# Side-chain replacements in a minibinder against dTDP-4-dehydrorhamnose 3,5-epimerase

The target was dTDP-4-dehydrorhamnose 3,5-epimerase from a Myxococcales bacterium.

Target sequence: MKIIRSFFDGFVHVLQPQSFADERGYFMESWRDETLSKALGMDLHFVQDNESCSANGVLRGLHYQWDPPQGKLVRCTRGKILDVVVDLRPSAVTFGQSETVILSAENKHQLWVPPGFGHGFLSLMDDSTVLYKCTAHWSPEGESGIHPLDPTLNVDWPYPLNQIILSPKDAHAQTLADYQVDPAFD

Starting binder: GDGDLEITASPYPFRDADDPDRYFVIGVIQIRQDGETRSVLIVVPNVPEDAIESVKDAFRALFEELRR

Computed backbone of the complex, before any changes:
Amino acid sequence: MKIIRSFFDGFVHVLQPQSFADERGYFMESWRDETLSKALGMDLHFVQDNESCSANGVLRGLHYQWDPPQGKLVRCTRGKILDVVVDLRPSAVTFGQSETVILSAENKHQLWVPPGFGHGFLSLMDDSTVLYKCTAHWSPEGESGIHPLDPTLNVDWPYPLNQIILSPKDAHAQTLADYQVDPAFD
Amino acid sequence: GDGDLEITASPYPFRDADDPDRYFVIGVIQIRQDGETRSVLIVVPNVPEDAIESVKDAFRALFEELRR
Repeated sequence: MKIIRSFFDGFVHVLQPQSFADERGYFMESWRDETLSKALGMDLHFVQDNESCSANGVLRGLHYQWDPPQGKLVRCTRGKILDVVVDLRPSAVTFGQSETVILSAENKHQLWVPPGFGHGFLSLMDDSTVLYKCTAHWSPEGESGIHPLDPTLNVDWPYPLNQIILSPKDAHAQTLADYQVDPAFD
Repeated sequence: GDGDLEITASPYPFRDADDPDRYFVIGVIQIRQDGETRSVLIVVPNVPEDAIESVKDAFRALFEELRR
């Protein structure tokens, strides 16, 4: 497991697990606690795993959890997603900036998203399957979102917008400006 | 600006995950005044496909009036 790319002043990381391939397919250690902790230089304890499967054009996010704060280790095990991370820490130099990463079954990349960041993705293939490990249990009353069309974030979605599918919750999410009135992170 | 009010606004349709025959039409509005920028999103839910252009036109008429 090694860091191949970093964003937001070194807080968000793209990781490449070690994979061993032959004519039968491949084997990879997709997660090992001590290897990941050494690569990131921090103690991480994952307590919950989540899985989603999304049709082509489904956009989920942009979500964050503040109570308790939650970090995520994200990978795409089938298909391909455009993963989006936004810096929601008002004191950070990179506050309000967004970055995008391709995660796919083919590239096997993983994304470490620490607490303080919003997260979402656009599914670029049918049945894109996303697995993510969480450092805190899901807290429905301690999570919220930022609108994926927020004009300050200005995420460049690679599909015509009328082909993108949103849940009602995500379609009604707050703006970054509304978030700043009472921010969840520092 | 000399009392300048600057508004940029665009309407965008999105498919509703809960209803494949319906759309959200979302007006994304940025208001810049005296060096401050504010963003407002207006969501029109439950729009059938054949009404998308009418709702977008209504947003454009609204945006025109806001710039007066």

All structures here were computed, and each verdict on binding is a prediction from a modeled interface, not a measurement.

## Step 1: I26->S + L41->Y

The binder's I26, on strand 2, lay against target H147 and L149, while L41, on strand 3, met target H147 and T175. When I26->S + L41->Y was modeled, the complex was greatly destabilized, so the starting design remained the parent, the best design so far. No reliable bound arrangement emerged. Either the lost hydrophobic surface at 26 or the added bulk at 41 could have been responsible.

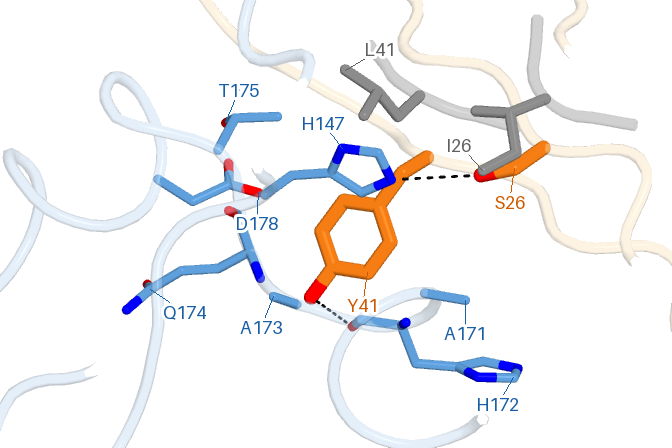
I26->S + L41->Y near target H147, H172 and T175, with old side chains gray, new ones orange and target residues blue. These views use one predicted model apiece and draw its polar contacts as dashes; the description keeps to bonds found in a majority of the models.

## Step 2: L41->Y

Here only the leucine beside target H147 and T175 was replaced. On this prediction, L41->Y would make binding much weaker. Again the binder found no convincing position, perhaps because a rigid ring fitted poorly in the leucine's place. Tyrosine alone could therefore account for step 1, leaving the effect of serine unknown.

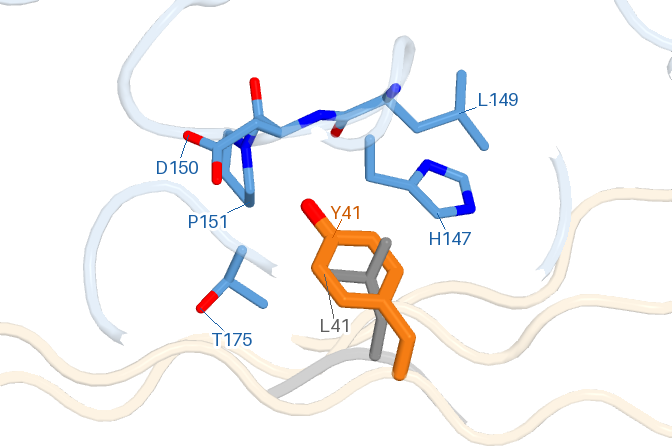
L41->Y beside target H147, L149, P151 and T175.

## Step 3: D16->G + A17->E

Binder D16, on strand 1, only grazed target I165, L166 and P168, and A17, in the following loop, formed a backbone hydrogen bond with target L166. With D16->G + A17->E, the binder likely ranked far below the parent. Its placement was uncertain. Glycine's flexibility or glutamate's size and charge may have disturbed the backbone pairing.

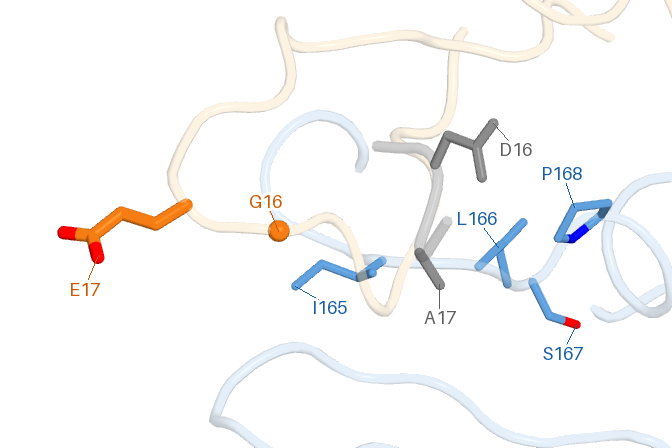
D16->G + A17->E laid onto the parent's pose, near target I165, L166, S167 and P168.

## Step 4: L41->F

This replacement put a ring without a hydroxyl where leucine met target H147 and T175. When L41->F was modeled, the complex was destabilized. F41 kept those partners and also reached target L149, D150 and P151, but binder F24 lost target H172, and binder I26 lost target L149. The ring seemed to gain its contacts at its neighbors' expense, which, with step 2, suggested limited room here.

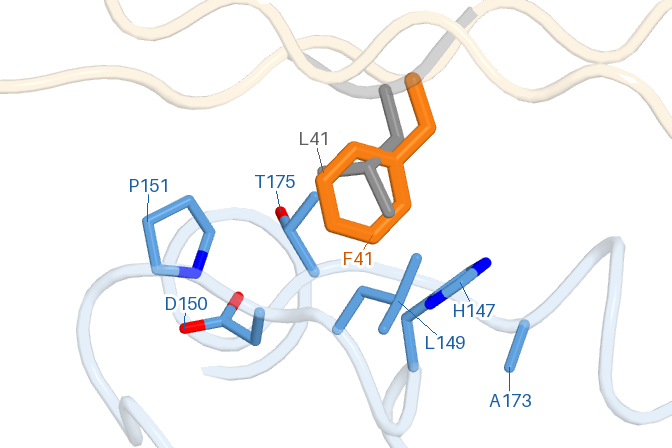
L41->F among target H147, L149, D150, P151 and T175.

## Step 5: F14->L + D16->T

Binder F14, on strand 1, sat in a hydrophobic patch of target L149, L161, I164 and L166, while D16 lay at the interface's edge. On this prediction, F14->L + D16->T would weaken binding sharply. No dependable complex was obtained, so there were no contacts to show whether the smaller side chain at 14 or the branched one at 16 mattered more.

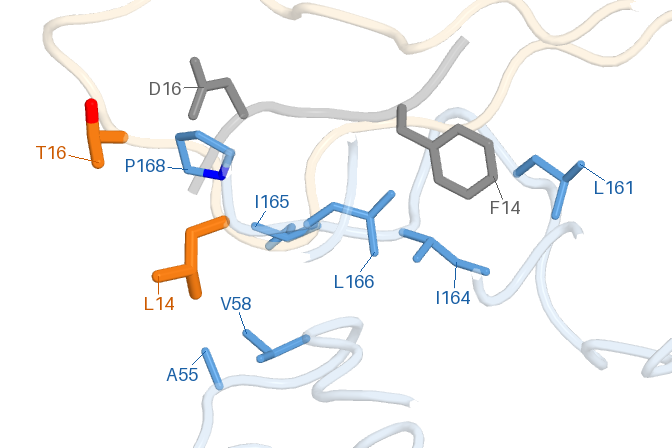
F14->L + D16->T laid onto the parent's pose, near target L161, I164, I165 and L166.

## Step 6: R15->E + V43->A

Binder R15 hydrogen-bonded through its backbone to target I164 and L166 and rested against I165. On strand 3, binder V43 touched target H172. With R15->E + V43->A, the binder likely fell well below the parent and could not be placed reliably. Both replacements shortened a contacting side chain, and one also reversed a charge, so the cause was ambiguous.

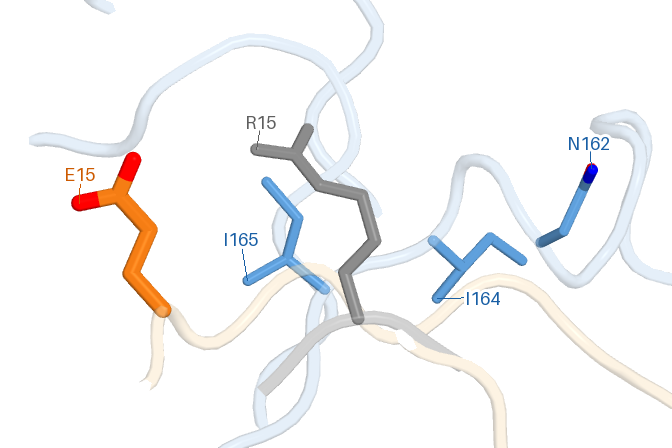
R15->E laid onto the parent's pose, beside target N162, I164 and I165.

## Step 7: D18->L + V28->H

The binder's loop residue D18 touched target P168, and V28, on strand 2, lay against target L149 and P151. Modeling D18->L + V28->H gave a less stable complex. L18 still met P168, but H28 retained only P151. Binder I26 also lost target L149, and binder S39 lost target P151. These losses clustered around position 28, hinting that a polar ring suited this nonpolar surface poorly, although it was not tested alone.

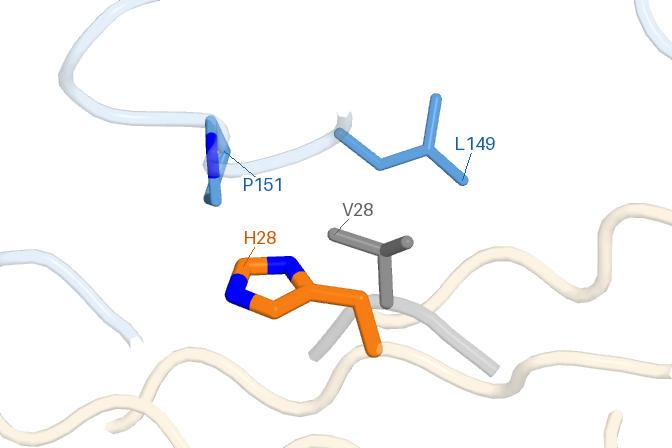
V28->H beside target L149 and P151.

## Step 8: F14->L

This time the phenylalanine against target L149, L161, I164 and L166 was replaced by itself. On this prediction, F14->L would make binding much stronger, and the variant became the parent.

L14 kept the same partners, and binder Q30 gained a hydrogen bond to target T152. Meanwhile, binder F24, I26 and L41 lost target H172, L149 and T175, respectively. The contacts alone did not explain so large a gain, but a smaller, more flexible side chain may have fitted the aliphatic patch better. The result in step 5 now pointed to D16->T, alone or in combination.

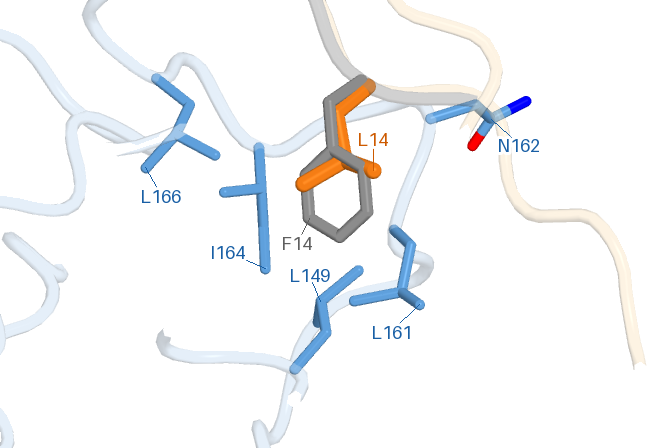
F14->L among target L149, L161, I164 and L166.

## Step 9: L14->K + D18->E

Binder L14 occupied the target's hydrophobic patch, and D18 touched target P168. With L14->K + D18->E, the binder likely ranked far beneath the parent. No trustworthy pose was found. Lysine was the likelier cause, since burying a charge among leucines and isoleucine is costly, whereas glutamate merely lengthened an existing acid.

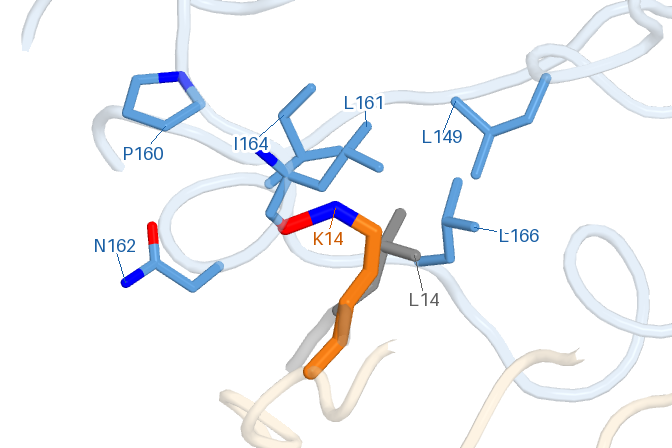
L14->K near target L149, L161, I164 and L166.

## Step 10: S39->R + V43->Y

On the binder's strand 3, S39 met target P151 and V43 met target H172. When S39->R + V43->Y was modeled, the complex was severely destabilized, with no well-defined binding position. Each replacement put a large side chain where a small one had been, so crowding at either site was plausible.

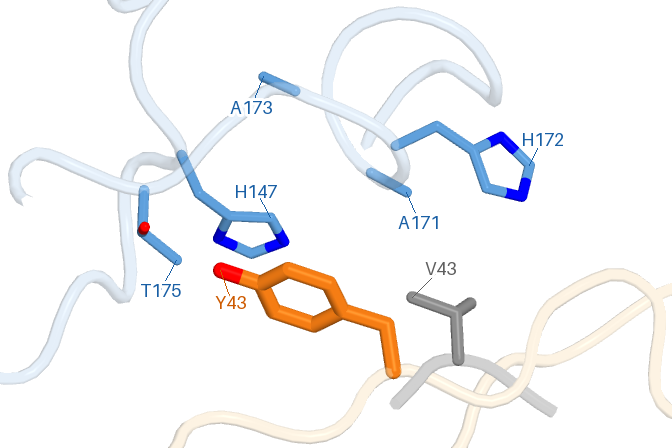
V43->Y near target H147, A171, H172 and T175.

## Step 11: Y12->E + D18->E

Binder Y12, on strand 1, covered target L149 and L161, while D18 lay against target P168. On this prediction, Y12->E + D18->E would make binding weaker. E18 kept P168, but E12 reached only L161. Binder F24 regained target H172, while P13 stopped packing against target N162, V28 lost target L149, and Q30 lost its hydrogen bond.

A charge beside the hydrophobic patch may have been unfavorable. Because E18 was compatible with a defined complex here, lysine looked still more suspect in step 9.

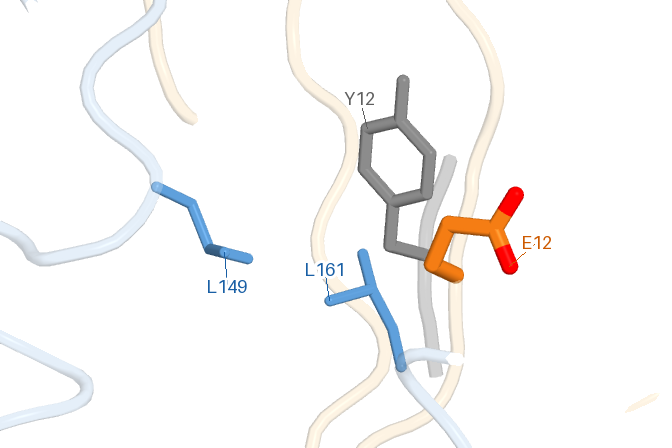
Y12->E beside target L149 and L161.

## Step 12: R15->E

In this parent, binder R15 lay against target N162 and I165, with its backbone bonded to I164 and L166. With R15->E alone, the binder likely ranked far below the parent. As in step 6, it had no credible pose. Glutamate can make the same backbone bonds, so arginine's long side chain or positive charge probably helped support the strand pairing.

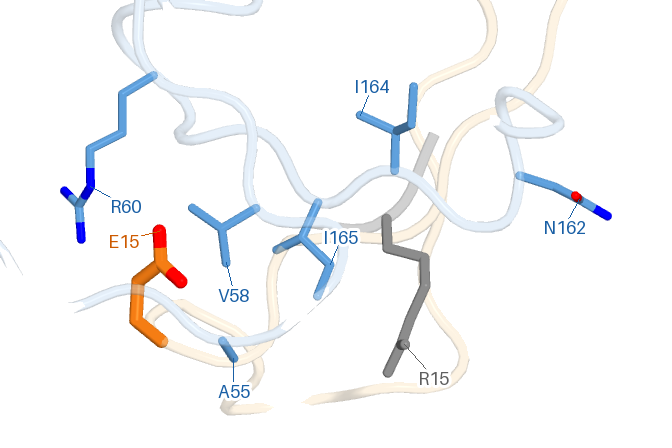
R15->E laid onto the parent's pose, near target R60, N162, I164 and I165.

## Step 13: Y12->F + I26->K

Binder Y12 contacted target L149 and L161, and I26 now only brushed target H147, L149 and A171. When Y12->F + I26->K was modeled, the complex lost much of its stability, and the binder's position was unresolved. Removing a hydroxyl was the milder change, so a charge facing target L149 was the more probable problem, though neither replacement was isolated.

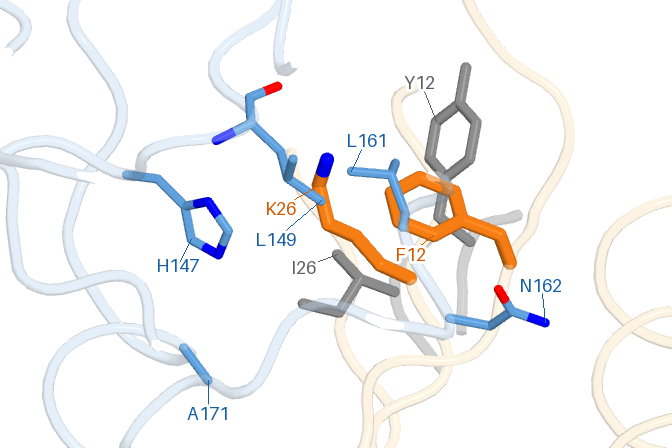
Y12->F + I26->K laid onto the parent's pose, near target H147, L149, L161 and A171.

## Step 14: S39->K

The binder's small S39 rested against target P151. On this prediction, S39->K would make binding far weaker. K39 still touched P151, and binder F24 and I26 picked up target H172 and H147, respectively. However, binder P13 no longer packed against target N162, V28 lost target L149, and Q30 lost target P151. A long, charged side chain may have shifted the binder's sheet, as arginine could have done in step 10.

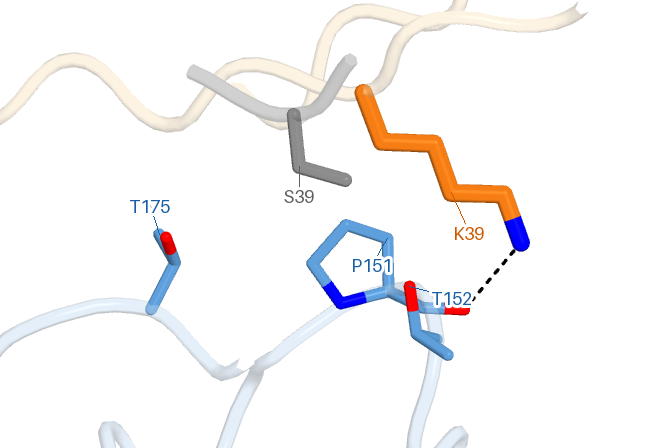
S39->K near target P151, T152 and T175.

## Step 15: Y12->T + L14->Y

Binder Y12 and L14 shared target L149 and L161, with L14 also reaching I164 and L166. With Y12->T + L14->Y, the binder likely dropped far below the parent.

Y14 kept leucine's partners, while T12 touched only L161. Binder F24, I26 and L41 regained the contacts lost in step 8, but P13 lost its backbone hydrogen bond to target N162, V28 lost target L149, and Q30 lost its bond to target T152. This partial reversal of step 8 suggested that a ring at 14 seated the binder less well, although threonine may have contributed.

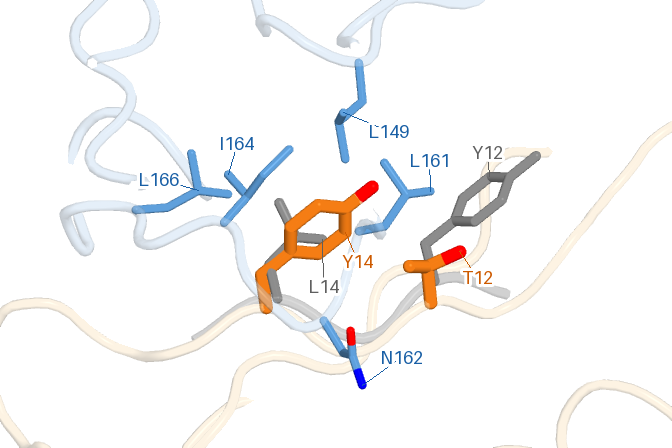
Y12->T + L14->Y among target L149, L161, N162, I164 and L166.

## Step 16: D16->E + V28->A

Binder D16 skimmed target I165, L166 and P168, while V28 lay against target L149 and P151. When D16->E + V28->A was modeled, the complex was strongly destabilized. Neither new residue held a consistent contact. Binder L41 regained target T175, but P13 lost its packing against target N162. Alanine was probably too short to cover valine's surface, though a cost from glutamate could not be excluded.

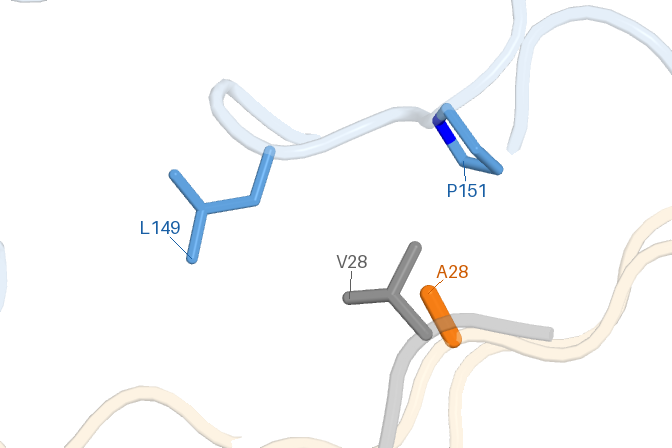
V28->A beside target L149 and P151.

## Step 17: Y12->N + L41->I

Binder Y12 touched target L149 and L161, and L41 in this parent met target H147 and L149. On this prediction, Y12->N + L41->I would make binding stronger, and both replacements were kept.

N12 contacted only L161, while I41 met H147 and T175. Binder I26 settled against target H147 and L149, although Q30 lost its hydrogen bond. Isoleucine favors strands and may have left I26 more room, while asparagine avoided placing a charge by the hydrophobic patch. Neither could be credited separately.

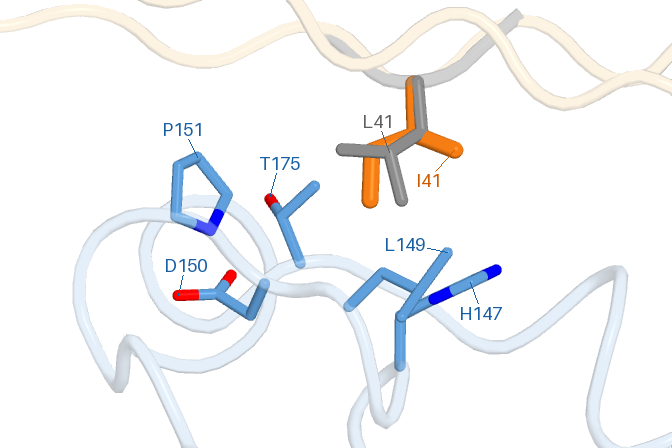
L41->I among target H147, L149, P151 and T175.

## The best design and what the target favors

The best design carried Y12->N + F14->L + L41->I. Its modeled interface was confident, and it was predicted to bind much more strongly than the starting binder.

Final binder: GDGDLEITASPNPLRDADDPDRYFVIGVIQIRQDGETRSVIIVVPNVPEDAIESVKDAFRALFEELRR

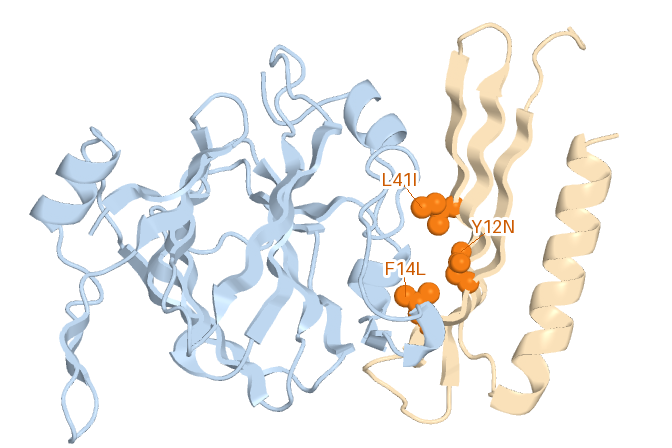
The whole final complex, with the target pale blue, the binder pale orange and the replaced side chains as orange spheres.

The predictions favored a binder whose backbone paired with target N162, I164 and L166 through P13, R15 and A17. Along that stretch, the clearest preferences were leucine over phenylalanine at 14, facing target L149, L161, I164 and L166, and arginine over glutamate at 15. Position 12 did not need a ring, at least alongside I41. Every variant that changed D16 fared poorly, though always with a second replacement.

Across the binder's sheet, the predictions favored compact aliphatic side chains at 26, 28 and 41, covering target H147, L149, P151 and T175, and a small residue at 39. Binder F24 against target S167, P168 and A171, Q30 against P151, and V43 against H172 rounded out the interface, but their preferences were not established.

The predictions argued most directly against rings at 41, lysine at 39 and glutamate at 15. Paired replacements also cautioned against charges at 12, 14 and 26, and against histidine or alanine at 28. Overall, they favored side chains that fitted without displacing their neighbors over those that simply touched more of the target.